# A minibinder for a Mesorhizobium AsnC/Lrp ligand-binding domain

The starting design is an 86-residue minibinder that lays its first helix and first strand against a Mesorhizobium transcription regulator AsnC/Lrp ligand binding domain-containing protein.

Target: MIQAGKTGLDDFMSISDERPIGCPQTVIVEVTAKSGKLDLLDGMKRRFLNCPQVQQCYHVTGEADFILLINTRDMGEYTSLTRQLFFKEGNVKSFRTCVIMEEVKSVGPIPL

Starting design: SPPLYEIIKEFLIALISPLGKQMEKENISFSIKIPAEGMSEKEFRELVKELVDRGLISLPDEDNRVDIEFKDGILTFTFYAKEEEQ

Co-folded model of the target and the binder:
């Protein structure tokens, strides 16, 4: 029965394991705050800063208030993460998950 | 070349159900934006039908709680939370 588990405990781990995935999931998330009060925005920044899966976080102008780059193992980890980042009393009105289909350019030279 | 339709379908299935369940508990809207350049109108209609068949969206949308837009090669689904603070 077990091929991935190696042991009986691994059988239970195998049951909960994700199917094989070729690569991590990276998404860009546009976050709109409920309130622009600075203390509330600072709380959001601290939450995003303290989350290791949030690789980048920008406080931006425009319709969204923050742009996040989030890297997870799969979409299941991402959706679980949204509970603590966006849904749990965090001054979030809405968020948009932008699926990345291709990384056209990753890190370029810093223009001077 | 990878099948664009199947990739998009897989992302939508993985995102809509868990986020929708959370939205029903919280007063927070969400949307999903996916590049779909090259998807035909027929494929778009088939995708929407698949999501309806799986119970992930309801059409006709009696509560006007979901917007679906396919514009300029970008597919956007927007799900609106209930207005509990009306």
């Amino acid at each position: 029965m077990i091929q991935a588990g190696k042991t009986g405990l691994d059988d239970f781990m195998s049951i909960s394991d994700e199917r094989p995935i070729g690569c991590p999931q990276t998404v860009i998330v546009e976050v709109t705050a409920k309130s622009g009060k600075l203390d509330l925005l600072d709380g959001m920044k601290r939450r995003f800063l303290n989350c290791p899966q949030v690789q980048q976080c920008y406080h931006v102008t425009g319709e969204a208030d923050f742009i996040l780059l989030i890297n997870t193992r799969d979409m299941g980890e991402y959706t679980s993460l949204t509970r603590q980042l966006f849904f749990k009393e965090g001054n979030v009105k809405s968020f948009r998950t932008c699926v990345i289909m291709e990384e056209v350019k990753s890190v370029g030279p810093i223009p001077l | 070349s990878p099948p664009l339709y199947e990739i998009i379908k897989e992302f939508l299935i993985a995102l809509i159900s868990p986020l929708g369940k959370q939205m029903e508990k919280e007063n927070i809207s969400f949307s999903i934006k996916i590049p779909a350049e090259g998807m035909s109108e027929k494929e778009f209609r088939e995708l929407v039908k698949e999501l309806v068949d799986r119970g992930l969206i309801s059409l006709p949308d009696e509560d006007n709680r979901v917007d679906i837009e396919f514009k300029d090669g970008i597919l956007t689904f927007t799900f609106y939370a209930k207005e509990e603070e009306q």

The binder's helix covers the target's helical face from Met75 to Phe87 and reaches Val99 and Met101. Its strand, through Ser29, Ser31 and Lys33, pairs backbone to backbone with the target's strand from Lys93 to Val99. All structures and binding outcomes here are computed, and none has been measured. Each mutant is built on and compared with the incumbent, the best design so far.

## 1. I7T/Q22M/K33D

In complex with the target, I7T/Q22M/K33D is predicted to be an affinity-reducing change. Binder Asp33 turns a like-charge pairing with target Arg96 into a salt bridge, but gives up packing on Arg96 and Cys98. Binder Thr7 loses target Met101, and binder Met22 loses target Arg83. The lost packing may outweigh the better charge match.

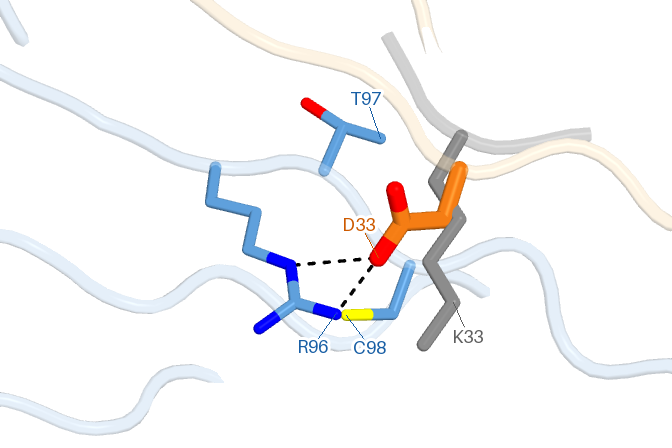
K33D by target Arg96, Thr97 and Cys98, with the old binder laid onto the new pose, the old side chain gray, the new one orange and target residues blue. These views use one predicted model apiece and draw its polar contacts as dashes; the text follows the consensus of the predictions, so the two can differ.

## 2. S29N/F30W/S31N

Against the target, the S29N/F30W/S31N form is predicted to perform far worse than the incumbent. The strand pairing survives, and binder Trp30 adds a hydrogen bond to target Thr97. However, the pose shifts: binder Phe11 leaves target Val99 and Met101, and binder Leu15 leaves target Tyr78. A bulkier strand may unseat the helix.

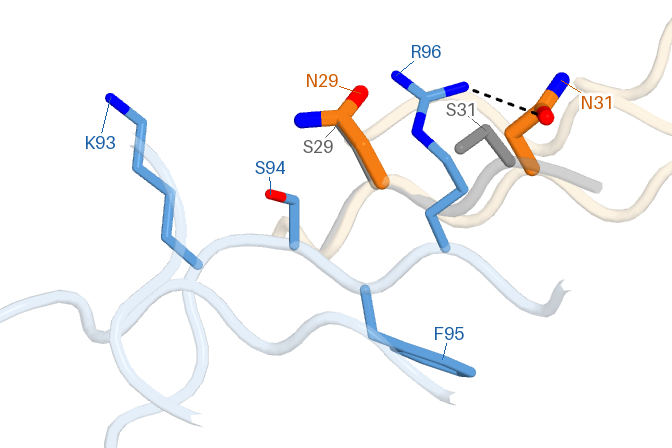
S31N and S29N beside target Lys93, Ser94, Phe95 and Arg96.

## 3. L19Y/Q22I/K33A

L19Y/Q22I/K33A weakens predicted affinity. Binder Tyr19 hydrogen-bonds to target Thr82 and reaches Phe87, but lacks leucine's contact with Phe95. Binder Ile22 keeps glutamine's partners, while Ala33 no longer packs on target Arg96 or Cys98. Either packing loss could contribute.

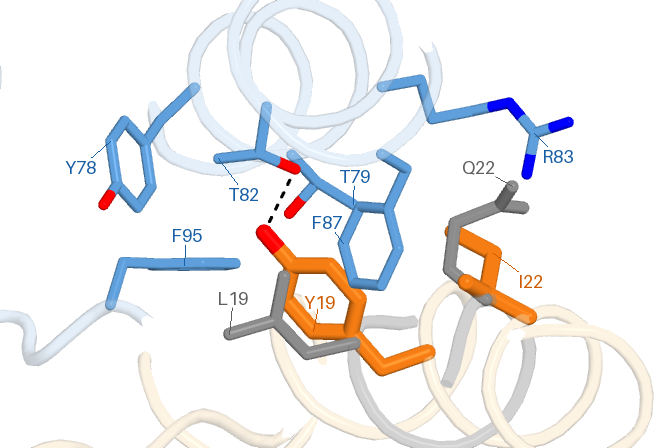
L19Y and Q22I among target Thr79, Thr82, Arg83, Phe87 and Phe95.

## 4. F11A/L15M/F30L

Once F11A/L15M/F30L is made, the modelled interaction is severely undermined. Binder Phe11 spans target Met75, Val99 and Met101, whereas alanine only grazes Met75. Binder Met15 keeps target Tyr78 but loses Met75, and binder Leu30 still meets target Phe95. Uncovering this hydrophobic patch is a likely cause.

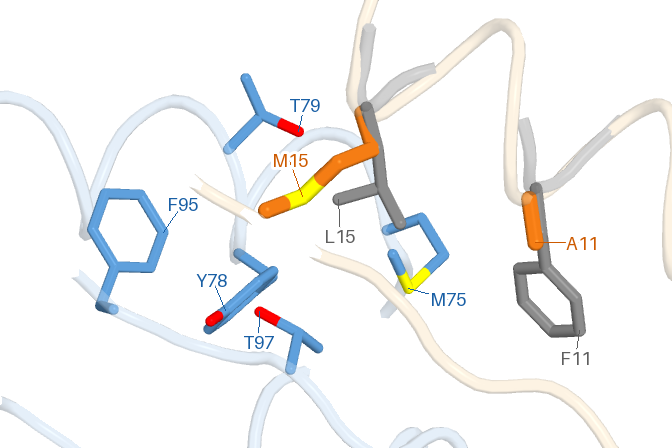
L15M and F11A near target Met75, Tyr78 and Thr79, with the old binder laid onto the new pose.

## 5. I28L/S29N/K33E

Given I28L/S29N/K33E, the model expects greatly diminished binding. Binder Leu28 adds packing on target Phe86 and Lys93, and binder Glu33 forms a salt bridge with target Arg96. But binder Asn29 loses the backbone hydrogen bonds to target Lys93 and Phe95, suggesting a frayed strand pairing. Asn29 keeps those bonds in mutant 2, so it is probably not solely responsible.

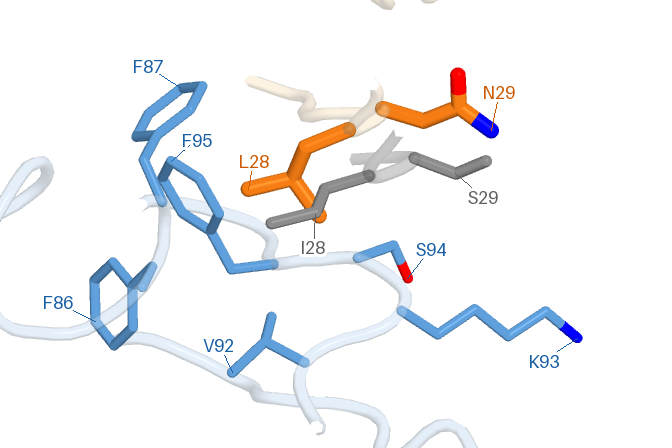
I28L and S29N by target Phe86, Phe87, Val92, Lys93 and Phe95.

## 6. L19E/Q22V/K33L

If L19E/Q22V/K33L is introduced, predicted binding stays about the same. The binder adopts a different pose, with Glu19 and Val22 making no stable contact. Its Leu33 packs on target Arg96 and keeps the backbone pairing. The tie therefore says little about what the original pose tolerates, and the incumbent stays.

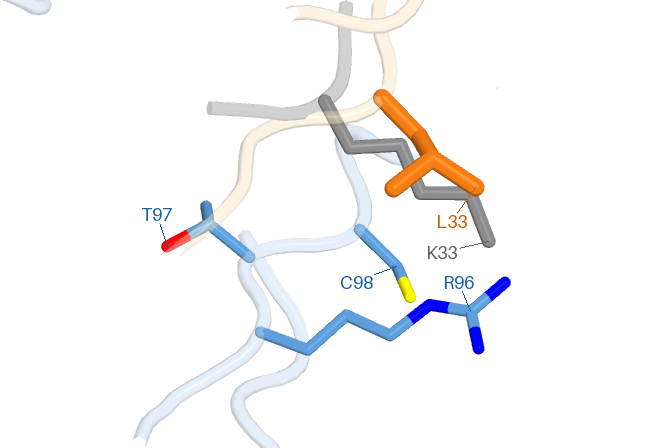
K33L by target Arg96, Thr97 and Cys98, with the old binder laid onto the new pose.

## 7. E10S

E10S is predicted to be an affinity-enhancing change. Neither glutamate nor serine at this binder helix position has a steady target contact. Binder Leu19 gains packing on target Phe87, but any effect is indirect and its cause unclear. This mutant becomes the incumbent.

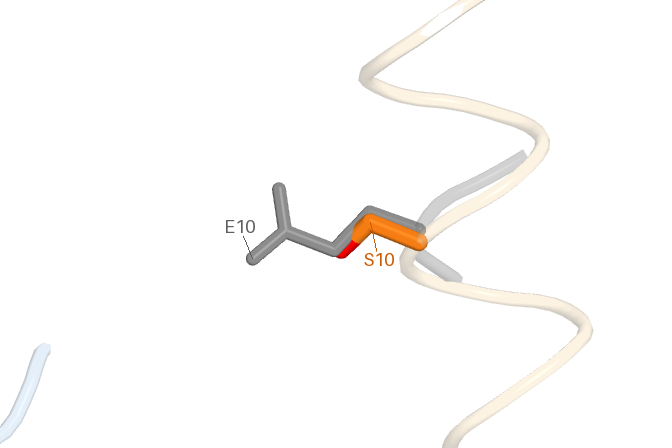
E10S, with no target residue close enough to draw.

## 8. I32V

The I32V form is predicted to perform worse than the incumbent. In the binder's strand, Ile32 only skims target Thr97 and Val99, while valine packs on Thr97. Meanwhile, binder Phe11 loses target Met101, and binder Leu19 loses target Thr82 and Phe95. Isoleucine's extra carbon may help support the helix.

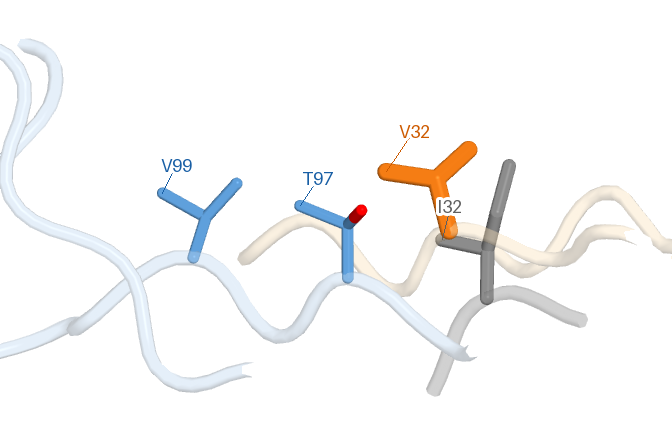
I32V beside target Thr97 and Val99.

## 9. F11Y/E26K/T78N

F11Y/E26K/T78N improves predicted affinity. Binder Tyr11 keeps the incumbent's aromatic packing on target Gln25, Met75, Val99 and Met101. Binder Lys26 rests on target Phe87 as glutamate did, and Asn78, in the binder's third strand, comes just within reach of target Arg96. Such similar contacts do not explain the gain or single out a mutation. All three join E10S in the new incumbent.

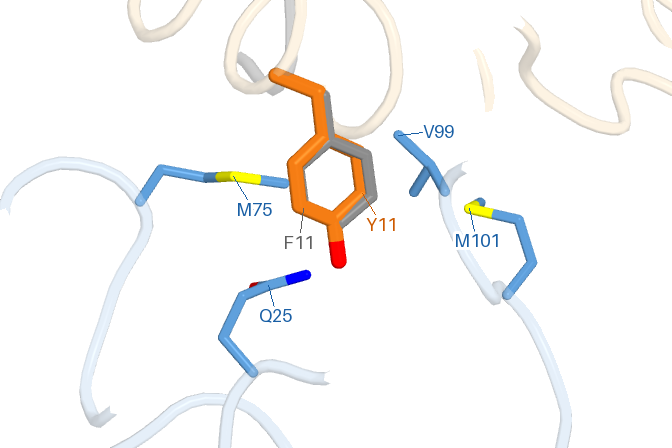
F11Y among target Gln25, Met75, Val99 and Met101.

## 10. P3R

Once P3R is made, the modelled interaction is about as strong as the incumbent's. The pose shifts, but neither side chain at the start of the binder's helix engages the target. Pro3 is retained.

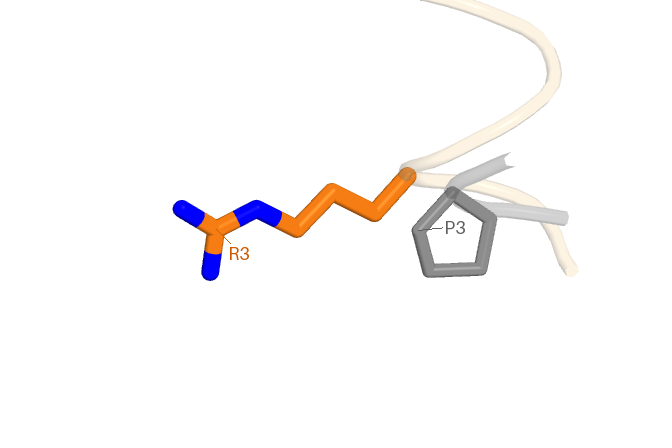
P3R, with no target residue near enough to show.

## 11. Y11W/L15A/E84Q

Given Y11W/L15A/E84Q, the model expects much weaker binding. In a shifted pose, binder Trp11 keeps target Met75 but trades Gln25, Val99 and Met101 for Ile21 and Gly22. Binder Ala15 loses target Met75 and Tyr78, and the binder's loop position 84 remains uninvolved. Tryptophan may be too large here, alanine too small, or both.

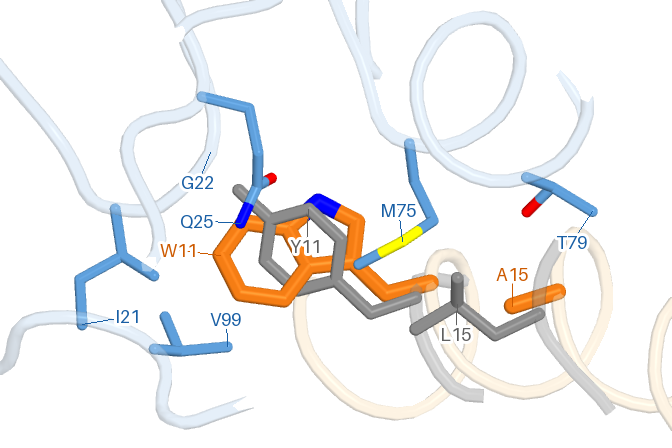
Y11W and L15A near target Ile21, Gly22, Met75 and Val99, with the old binder laid onto the new pose.

## 12. P18D/M23Y/E84S

If P18D/M23Y/E84S is introduced, binding is expected to change little. Binder Asp18 adds a hydrogen bond to target Thr79 and a salt bridge with Arg83. Binder Tyr23 packs on target Phe87, which methionine only brushed, and binder Ser84 stays clear. The cost of shedding water from polar groups may offset the new contacts. The incumbent stands.

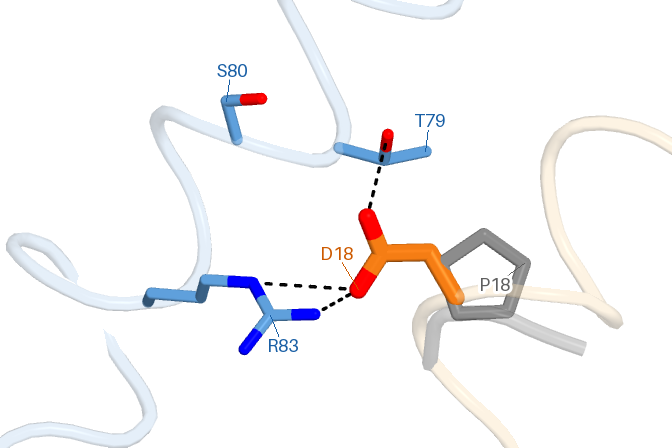
P18D beside target Thr79, Ser80 and Arg83.

## 13. Q22M

Q22M is predicted to be an affinity-neutral change. Methionine lies against target Arg83 and Phe87 just as glutamine does, suggesting that the amide is dispensable. The binder keeps Gln22.

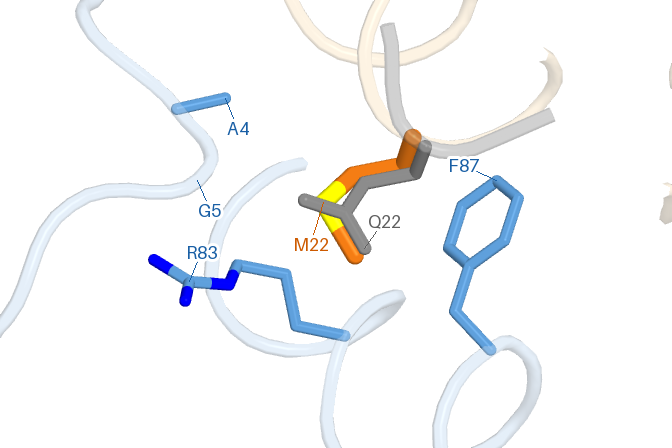
Q22M near target Arg83 and Phe87.

## 14. I7T

The I7T form is predicted to perform on a par with the incumbent and is not adopted. Binder Ile7 by now scarcely reaches target Met101, while threonine packs on it. With Q22M also neutral, suspicion for mutant 1 falls on K33D, although the background differs and the mutations may interact.

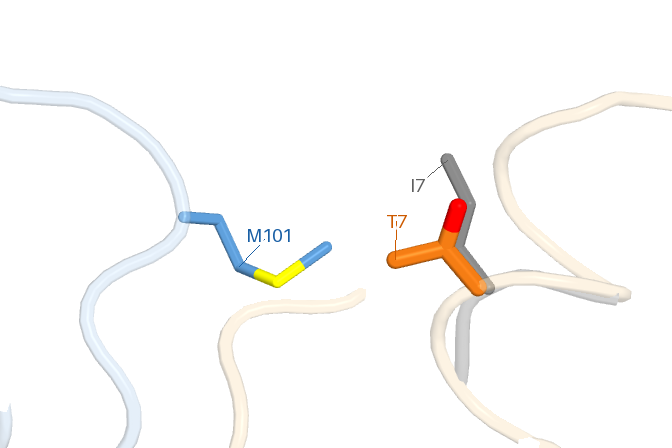
I7T next to target Met101.

## 15. L15M/L19R/Q22R

L15M/L19R/Q22R sharply weakens predicted affinity. The binder takes a different pose, with its Met15 moving from target Met75 and Tyr78 to Thr79 and Phe87. Binder Arg19 and Arg22 find no lasting partners. Positive charges plausibly fit poorly on a largely hydrophobic surface bordered by target Arg83.

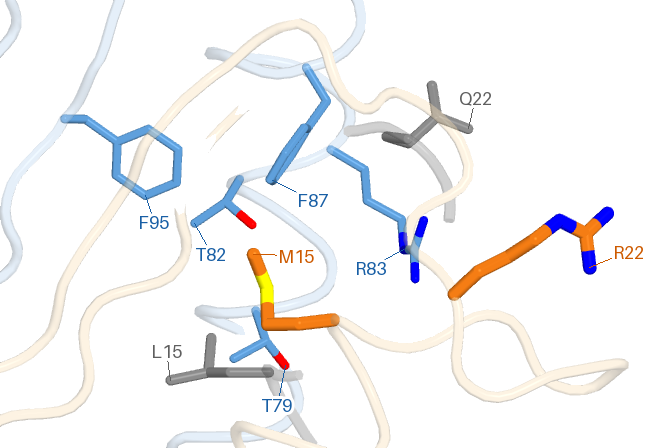
L15M and Q22R near target Thr79, Arg83 and Phe87, with the old binder laid onto the new pose.

## 16. L19Q/Q22M/K33D

Once L19Q/Q22M/K33D is made, the modelled interaction is badly undermined. The pose shifts, binder Gln19 loses leucine's packing on target Thr79, Thr82, Phe87 and Phe95, and binder Met22 keeps only slight contact with target Arg83. Binder Asp33 makes a salt bridge with target Arg96 but loses the backbone bond to Val99. Since Q22M alone is neutral, L19Q and K33D are the likelier causes.

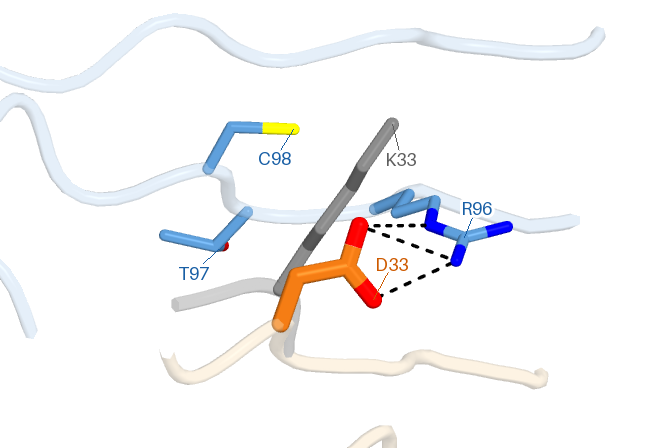
K33D beside target Arg96, Thr97 and Cys98.

## The final design

The best design is mutant 9, carrying E10S/F11Y/E26K/T78N. It is predicted to bind better than the start, with a confidently modelled interface.

Final sequence: SPPLYEIIKSYLIALISPLGKQMEKKNISFSIKIPAEGMSEKEFRELVKELVDRGLISLPDEDNRVDIEFKDGILTFNFYAKEEEQ

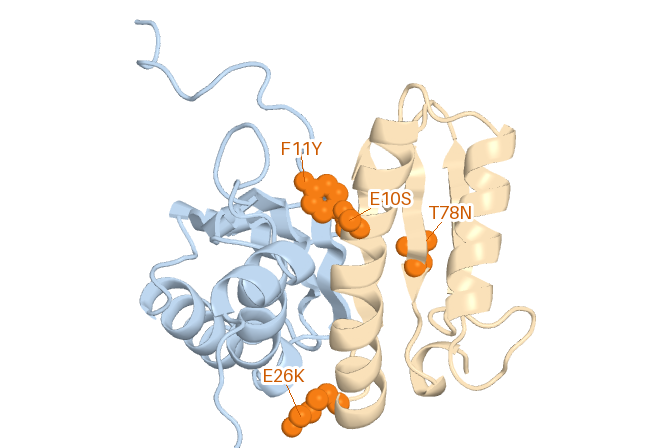
The final complex, with the target pale blue, the binder pale orange and side chains that differ from the start as orange spheres.

## What this target wants

The predictions favor hydrophobic packing from the binder's helix: phenylalanine or tyrosine at 11 over target Met75, Val99 and Met101, Leu15 on target Met75 and Tyr78, and Leu19 between the target's helix and Phe95. Mutants that replace these residues otherwise fare worse, apart from one tie in a different pose, though all carry several mutations.

They also favor intact backbone pairing through binder Ser29, Ser31 and Lys33, with Ile28 and Phe30 on target Phe95 and isoleucine rather than valine at 32. Bulking up binder positions 29 to 31 together is best avoided. New salt bridges are no shortcut: every mutant with an acid at binder position 33 is predicted to bind worse despite pairing with target Arg96.

Binder positions 3, 7 and 22 tolerate the single mutations tried. The modelled gains come from Ser10 and from Tyr11, Lys26 and Asn78 as a group, all of which leave the main contacts in place.